The target is a segment of At5g54830, a cytochrome b561, DM13 and DOMON domain-containing protein from Arabidopsis thaliana. The site considered here consists mostly of loops, bordered by helix and strand residues. The binder is an antibody Fv with a heavy chain (HC) and a light chain (LC).

Target sequence: SSLIGHESEFKMLQHQLRGVFTVVDDCSFRVSRFDMLSGSEVHWWGAMSSDFDNMTNDGFVISDQKLNQTFKNSSFIVRLLGNVTWDKLGVVSVWDLPTASDFGHVLLS

Starting Fv: VH: QVQLQQSGPRLVRPSQTLSLTCAISGDSVSSNSAAWSWIRQSPSRGLEWLGYTYYRSKWYNDYAVSVKSRITVNPDTSRNQFTLQLNSVTPEDTALYYCARGRHYWAFDYWGQGTLVTVSS VL: QSALTQPASVSGSPGQSITISCTGTSSDVGSYNYVSWYQQHPDKAPKVLLYYVSNRPSGVSSRFSGSKSGNTASLTISGLQAEDQADYHCSSYTSSNTLVFGGGTKLTVL

Folding the sequences together gives this model.
């Protein structure tokens, strides 16, 4: 994908979310210096835009790796689910599913 | 304005199934921003969260450990309602039952009127 | 059984401030800001006063405020009024992916 090597910082909205997002290859991204206060059932969430209605109505889980703990200055690789490709994503969010809450996100275009 | 209206029997015999219904107006049971809970209240245990159902591209459920083997919470989109089924009840299940809408940060912002259910012979 | 400890009762005079505590563990109040407070008058359903420790919903008086330190959350009611006489309940999310409530506090306004 033309997004490989793309890097941006998370826009913090809630839960003291911070970090750097880097597209590594066609099926994974890295987060660096990642901070987050614990949420309830937190997922890596994808959508075409950061509009709240688009995120809630048309968003979807993009990785099996859940975020159900506090993170402090953490770095790790996140693998996309097999049916998820970069061309389906305009935004990647840290999303608390039961509360429909965007902790923060990156824009991919 | 959101309103939750409860219905169901007030007397249930031991070993039977307690069934309650919560009808929703002013919102949708399939709202992508809400979760729909059952909570009960008794003098001995206070408020007790039992479980919920919610829709986020598919339907999800979660239940309190204490009742997980006996409980089902189901949505009904055609009637815009959700139900509680609690199997194999005993007198310890006697309580005032509430349905409630959960929103951001697990705040329960709308509650039903309450249904006092007595479990006895 | 309540997982969160609240005093059974509290009293105060009109105009005073009172504080109600809600003590949990590192597996609930200590780990999550998903702490809420509810006011319940006799024969009524609970009504949310605060969520996310200290956020007030629209329409809730600024006399109600909340805070958290360690494993203990606190509700403070300033300028106490007769209509504040009610039961007060706290709640928290837990690491077992459940919600728990405190045992409730009866506030009497003298």
């Amino acid at each position: 994908s033309s997004l490989i090597g793309h890097e941006s910082e998370f826009k913090m909205l809630q839960h003291q979310l911070r970090g750097v997002f880097t597209v590594v290859d066609d099926c994974s991204f890295r987060v660096s210096r990642f901070d987050m206060l614990s949420g309830s059932e937190v997922h890596w969430w994808g959508a075409m835009s950061s509009d709240f209605d688009n995120m809630t109505n048309d968003g979807f889980v993009i990785s099996d790796q859940k975020l159900n703990q506090t993170f402090k200055n953490s770095s790790f690789i996140v693998r996309l689910l097999g049916n998820v490709t970069w061309d389906k994503l305009g935004v990647v969010s840290v999303w608390d599913l039961p509360t429909a809450s965007d902790f923060g996100h990156v824009l991919l275009s | 304005q959101v309103q939750l209206q409860q219905s169901g029997p007030r007397l249930v015999r031991p070993s039977q199934t307690l069934s309650l219904t919560c009808a929703i107006s002013g919102d949708s049971v399939s709202s992508n921003s809400a979760a729909w809970s059952w909570i009960r209240q008794s003098p001995s245990r206070g408020l007790e969260w039992l479980g919920y159902t919610y829709y986020r591209s598919k339907w999800y459920n979660d239940y309190a450990v204490s009742v997980k083997s006996r409980i089902t919470v189901n949505p009904d989109t055609s009637r815009n309602q959700f139900t509680l089924q609690l199997n194999s009840v005993t007198p310890e299940d006697t309580a005032l039952y509430y349905c409630a809408r959960g929103r951001h940060y697990w705040a329960f912002d709308y509650w039903g009127q309450g249904t006092l259910v007595t479990v006895s012979s | 059984q309540s997982a969160l400890t609240q005093p059974a009762s509290v009293s105060g005079s009109p105009g005073q401030s009172i504080t109600i505590s809600c003590t949990g563990t590192s597996s609930d109040v200590g780990s999550y800001n998903y702490v809420s407070w509810y006011q319940q008058h006799p024969d009524k359903a609970p009504k949310v006063l605060l969520y996310y420790v200290s956020n007030r919903p629209s329409g809730v008086s600024s006399r109600f405020s909340g805070s958290k330190s360690g494993n203990t959350a606190s509700l403070t009611i300033s300028g106490l009024q007769a209509e504040d006489q009610a039961d007060y309940h706290c709640s928290s999310y837990t690491s077992s992916n459940t919600l728990v409530f405190g045992g409730g506090t009866k506030l009497t306004v003298l």

All structures and binding effects are computed, not measured. Numbering is sequential along each chain, rather than by an antibody scheme. Each mutant is built on and compared with the incumbent, the best design so far. Initially this is the starting Fv, which has no reliable predicted pose on the target.

## Mutant 1

HC Asn32→Gln lengthens an amide in CDR-H1, and LC Tyr52→Thr removes a ring from CDR-L2. Neither original residue has assignable contacts. Grafting the pair onto the incumbent leaves its predicted grip about the same. The Fv still cannot be placed reliably, and neither substitution is kept.

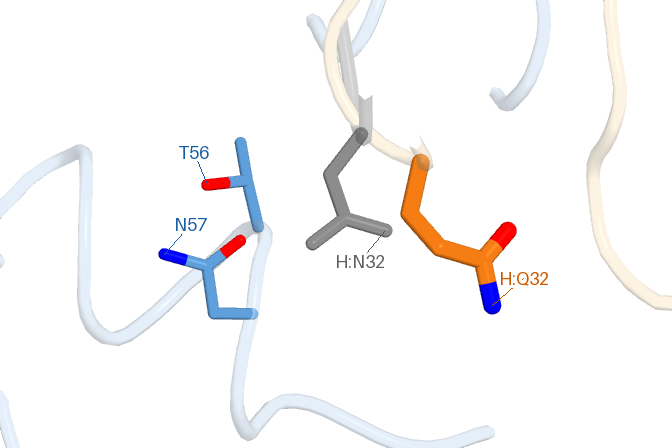
HC Asn32→Gln near target Thr56 and Asn57, with the old side chain gray, the new one orange and target residues blue. In every panel, a dashed line is a polar contact in that particular model; the discussion ignores those that don't recur across predictions.

## Mutant 2

HC His104→Gln and HC Trp106→His reduce the aromatic surface of CDR-H3, whose contacts are likewise undefined. By the model's reckoning, this mutant is as poor a binder as the incumbent. No credible interface emerges, and the starting Fv stays.

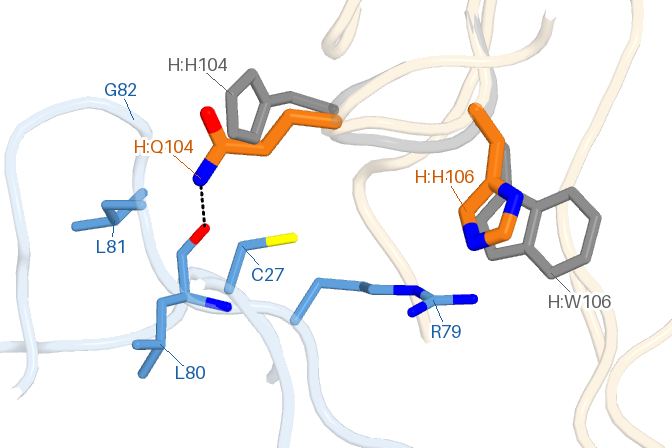
HC His104→Gln and HC Trp106→His with target Cys27 and Arg79 to Gly82, the incumbent overlaid on the mutant's pose.

## Mutant 3

HC His104→Tyr places a larger ring in CDR-H3, while LC Asn97→Ser shortens a polar side chain in CDR-L3. Neither old residue has a known partner. The mutant's predicted grip is far tighter than before, and it becomes the incumbent.

A defined pose appears, in which HC Tyr104 rests against target Phe52 and LC Ser97 hydrogen-bonds to the backbone of target Gly39. Ring packing and a small hydroxyl able to approach the exposed glycine backbone could both help, but their contributions are not separated.

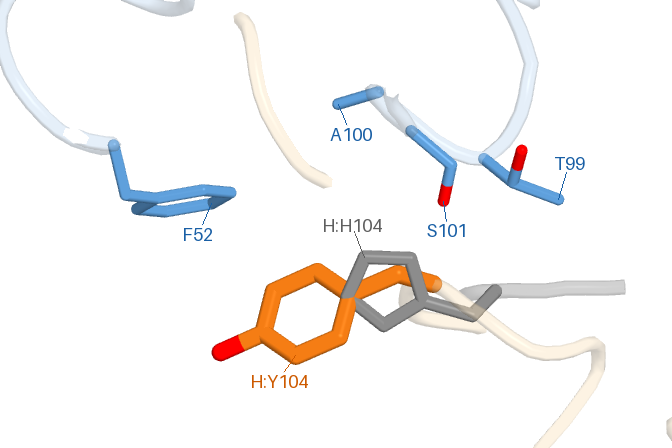
HC His104→Tyr with target Phe52, Thr99, Ala100 and Ser101.

## Mutant 4

HC Tyr104→Arg replaces the ring lying on target Phe52, and LC Ser97→Asn reverts the residue bonded to target Gly39. The pair leaves the Fv a far weaker predicted binder and is discarded. The pose becomes uncertain again. Since this mutant differs from the starting Fv only by HC Arg104, that arginine alone appears insufficient to establish the interface.

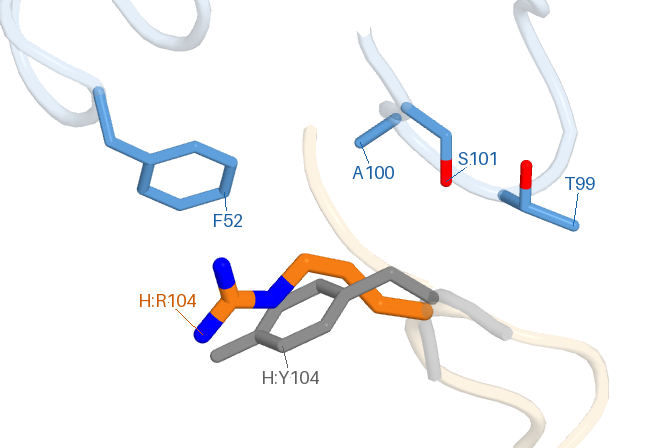
HC Tyr104→Arg with target Phe52 and Thr99 to Ser101.

## Mutant 5

HC Ala35→Asp alters a CDR-H1 residue that grazes target Pro98, and HC Tyr105→Asp replaces a CDR-H3 ring lying against target Gln14. Grafting both onto the incumbent greatly loosens its modelled grip, and neither is retained. No dependable pose remains. The cost of stripping water from a carboxylate beside the nonpolar proline is a plausible cause, as is the loss of tyrosine packing.

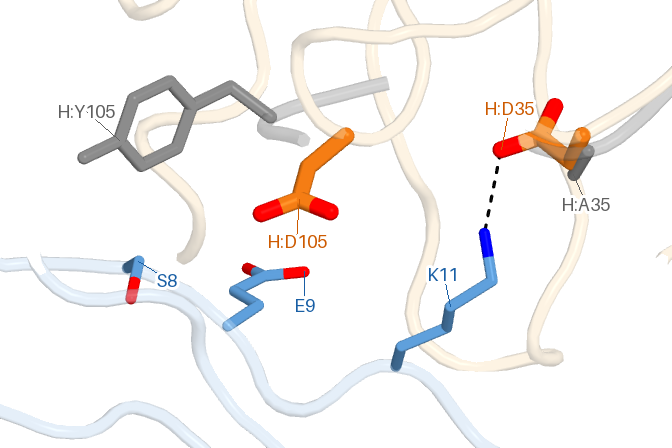
HC Tyr105→Asp and HC Ala35→Asp with target Ser8, Glu9 and Lys11, the incumbent overlaid on the mutant's pose.

## Mutant 6

HC Ala35→Val, HC Ser37→Asn and HC Tyr104→Arg are combined. The alanine lightly touches target Pro98, the serine has no persistent target contact, and the tyrosine meets target Phe52. By the model's reckoning, this mutant is a stronger binder than the incumbent, and all three substitutions carry forward.

HC Val35 now packs against target Pro98, HC Arg104 maintains the contact with target Phe52, and HC Asn37 stays off the target. HC Arg56 and HC Trp106 also settle against the proline, while HC Tyr52 leaves it and HC Tyr105 loses target Gln14. A closer nonpolar enclosure of the proline may explain the gain, although no substitution is isolated. Arginine is evidently acceptable at HC 104 here, which casts suspicion on LC Asn97 in mutant 4.

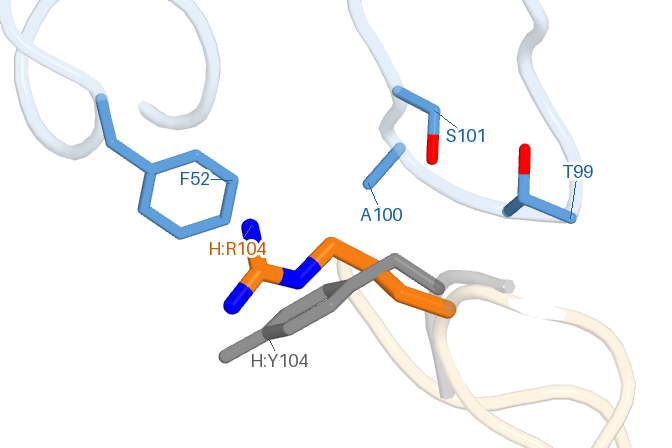
HC Tyr104→Arg beside target Phe52, Thr99, Ala100 and Ser101.

## Mutant 7

HC Arg56→Leu changes a CDR-H2 residue that lies along target Leu97 and Pro98 and hydrogen-bonds to their backbone. The mutant's computed grip is far looser than before, so the arginine stays. This substitution alone abolishes the defined pose. Leucine is hydrophobic but shorter, and its side chain cannot donate hydrogen bonds, suggesting that this target loop needs a partner for its backbone carbonyls as well as its side chains.

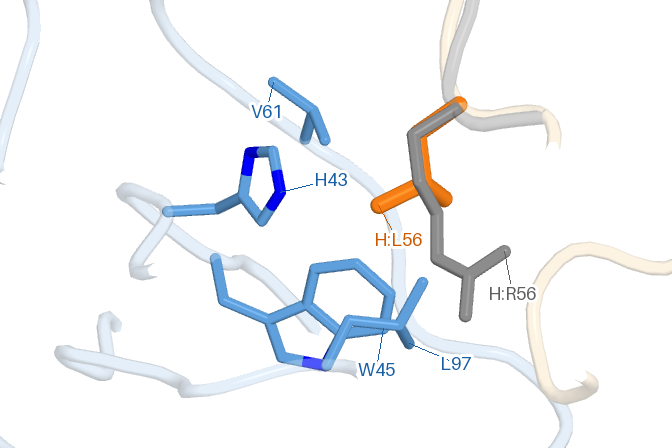
HC Arg56→Leu with target His43, Trp45, Val61 and Leu97, the incumbent overlaid on the mutant's pose.

## Mutant 8

HC Ser33→Thr adds a methyl group to a CDR-H1 residue that skims target Pro98 and Ala100. It leaves the Fv about as good a predicted binder and is not adopted. The threonine also brushes target Phe52 and Thr56, while HC Arg104 trades its packing with target Phe52 for a hydrogen bond to target Ser101. These small changes may cancel.

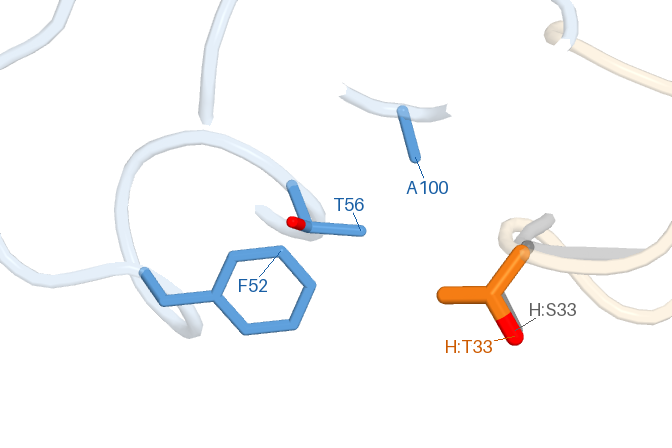
HC Ser33→Thr with target Phe52, Thr56 and Ala100.

## Mutant 9

HC Ser33→Thr is paired with HC Arg103→Thr in CDR-H3. The serine skims target Pro98 and Ala100, and the arginine only just reaches target Thr99. Grafting the pair onto the incumbent slightly improves its predicted grip, and both are kept.

HC Thr33 grazes target Pro98, HC Thr103 makes no lasting target contact, and HC Arg104 gains packing against target Thr99. Because HC Thr33 alone is neutral, the gain probably depends on HC Thr103, alone or in combination. Removing an adjacent bulky cation may let HC Arg104 settle better.

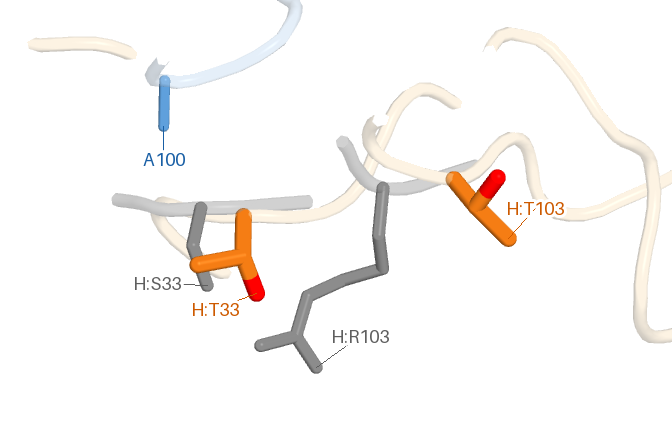
HC Ser33→Thr and HC Arg103→Thr with target Ala100.

## Mutant 10

This mutant carries HC Arg56→Phe, HC Arg104→Tyr, HC Trp106→Ile and LC Ser97→Val. In that order, the old residues engage target Leu97 and Pro98, Phe52 and Thr99, Pro98 and Thr99, and Gly39 and Ser40. All but the tryptophan hydrogen-bond to the target backbone.

By the model's reckoning, the mutant is a far weaker binder, and it is dropped. It has no trustworthy pose. Given mutant 7, losing HC Arg56 could suffice, so the other substitutions cannot be judged individually.

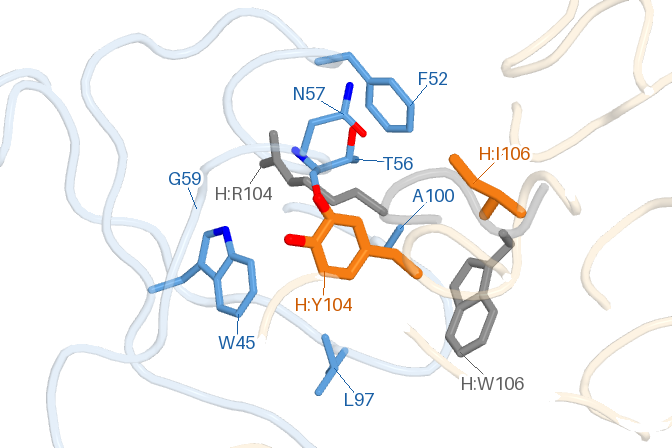
HC Arg104→Tyr and HC Trp106→Ile with target residues including Phe52, Leu97 and Ala100, the incumbent overlaid on the mutant's pose.

## Mutant 11

HC Tyr54→Val and HC Trp106→Ile replace rings that share target Pro98 and touch target Leu97 and Thr99, respectively. In CDR-L1, LC Ser31→Leu alters a glancing contact with target Gln16 and Leu37, and LC Tyr32→Asn replaces a residue that packs against target His15 and Leu37 and hydrogen-bonds to target Ser38.

The mutant's modelled grip is far looser than before, and the incumbent stands. Its placement is unresolved. The smaller side chains probably cannot cover the surface that the aromatic rings occupy, though no single loss can be blamed.

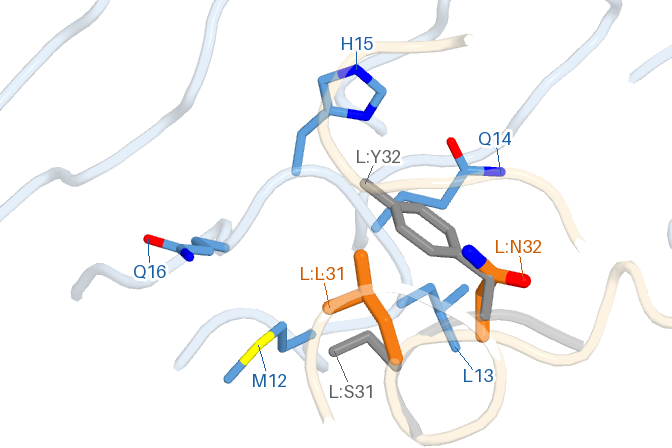
LC Tyr32→Asn and LC Ser31→Leu with target Met12 to Gln16, the incumbent overlaid on the mutant's pose.

## Mutant 12

HC Ser31→Arg, HC Tyr105→His and LC Arg56→Gln change residues without stable target contacts. They accompany LC Ser31→Asp, at the edge of target Gln16 and Leu37, and LC Ser97→Gln, where the serine bonds to target Gly39 and rests against target Ser40. The set leaves the Fv a slightly stronger predicted binder, and all five carry forward.

LC Asp31 packs against target Leu37, while the other new residues make no consistent target contact. LC Tyr93 gains a hydrogen bond to the target Gly39 backbone, perhaps compensating for the one the serine supplied. Serine is thus dispensable at LC 97 in this setting, but the contacts do not identify the source of the gain.

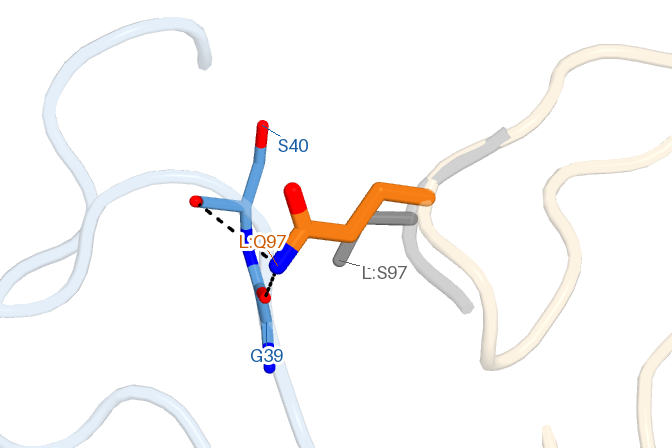
LC Ser97→Gln with target Gly39 and Ser40.

## Mutant 13

HC Val35→Tyr and LC Asp31→Met replace residues packed against target Pro98 and Leu37, respectively, and LC Gln97→Thr changes one with no regular target partner. Grafting them onto the incumbent greatly loosens its predicted grip, and none is kept. No convincing pose results. Tyrosine may be too bulky for a space that accepts alanine or valine, although the LC substitutions may contribute.

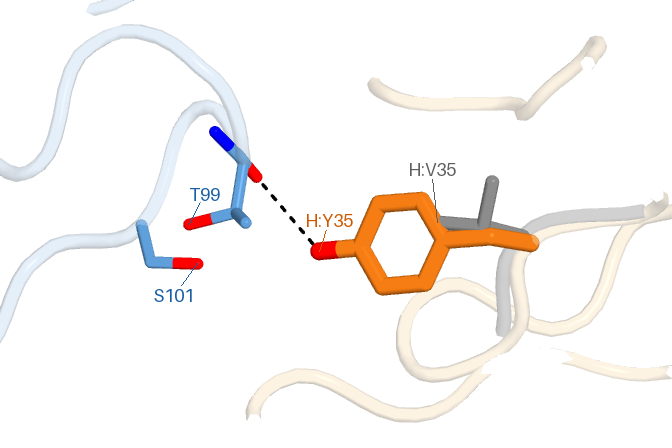
HC Val35→Tyr with target Thr99 and Ser101, the incumbent overlaid on the mutant's pose.

## Mutant 14

LC Ser95→His enlarges a CDR-L3 residue in marginal contact with target Ser38. By the model's reckoning, the mutant binds about as well as the incumbent, which is retained. The histidine packs against target Ser38 and hydrogen-bonds to the target Gly39 backbone, but LC Tyr32 loses its packing with target Leu37, possibly offsetting the benefit.

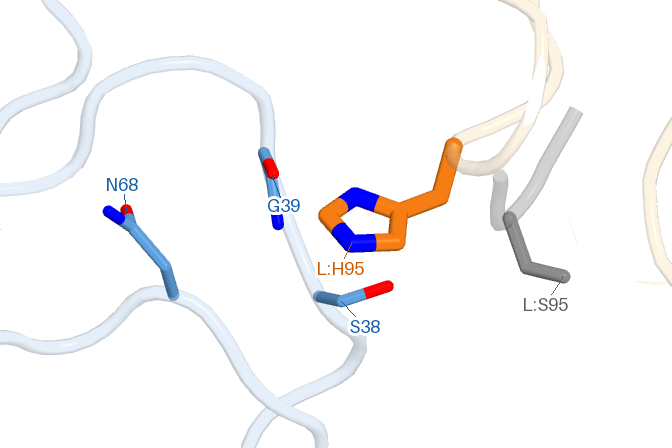
LC Ser95→His with target Ser38, Gly39 and Asn68.

## Mutant 15

HC Ser57→Asn changes a CDR-H2 residue with no sustained target contact, and LC Asp31→Asn neutralizes the side chain against target Leu37. The mutant's computed grip is essentially no tighter or looser than before, and neither substitution is adopted.

HC Asn57 remains unengaged, and LC Asn31 only brushes target Gln16 and Leu37. HC Arg104 gains a hydrogen bond to target Ser101, while LC Tyr93 loses its bonds to the backbone of target Gly39 and Ser40. The charge at LC 31 therefore appears inessential.

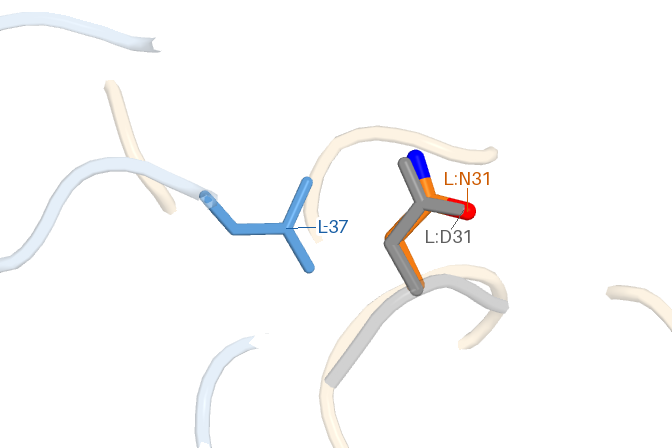
LC Asp31→Asn with target Leu37.

## Resulting design and target preferences

Mutant 12 is the overall best, with a confidently modelled interface and far better predicted binding than the starting Fv. Its HC carries Ser31→Arg, Ser33→Thr, Ala35→Val, Ser37→Asn, Arg103→Thr, His104→Arg and Tyr105→His, and its LC carries Ser31→Asp, Arg56→Gln and Asn97→Gln.

Final Fv: VH: QVQLQQSGPRLVRPSQTLSLTCAISGDSVSRNTAVWNWIRQSPSRGLEWLGYTYYRSKWYNDYAVSVKSRITVNPDTSRNQFTLQLNSVTPEDTALYYCARGTRHWAFDYWGQGTLVTVSS VL: QSALTQPASVSGSPGQSITISCTGTSSDVGDYNYVSWYQQHPDKAPKVLLYYVSNQPSGVSSRFSGSKSGNTASLTISGLQAEDQADYHCSSYTSSQTLVFGGGTKLTVL

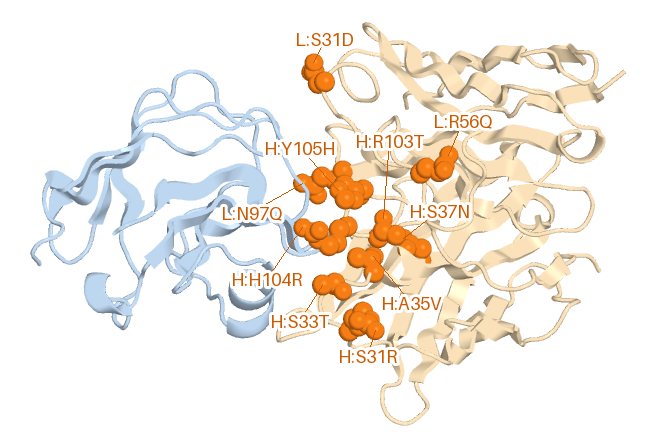
The final complex, with the target pale blue, the Fv pale orange and side chains differing from the start as orange spheres.

The predictions favor a binder that encloses target Leu97 and Pro98 while hydrogen-bonding to exposed loop backbone. The enclosure uses a compact nonpolar residue at HC 35, the rings of HC Tyr54 and HC Trp106, and the long hydrogen-bond donor HC Arg56, whose importance has the most direct support. HC 104 suits a large side chain that reaches target Phe52, either tyrosine or arginine in a suitable background. In the final design, that arginine also bonds to the backbone of target Thr99 and Ala100.

On the LC side, the favored interface uses tyrosines for both packing and hydrogen bonds. LC Tyr32 meets target His15, Leu37 and Ser38, LC Tyr34 meets target Gln14 and His15, and LC Tyr93 meets target Gly39 and Ser40. LC 97 accepts serine or glutamine, whereas no design with asparagine there reaches a reliable pose, a difference the contacts do not explain.

The predictions argue against a purely hydrophobic replacement for HC Arg56. Less certainly, because the evidence comes from combined substitutions, they disfavor aspartate or tyrosine at HC 35 and the removal of several interface rings at once. Extra peripheral contacts appear to offer little when existing ones are lost in exchange.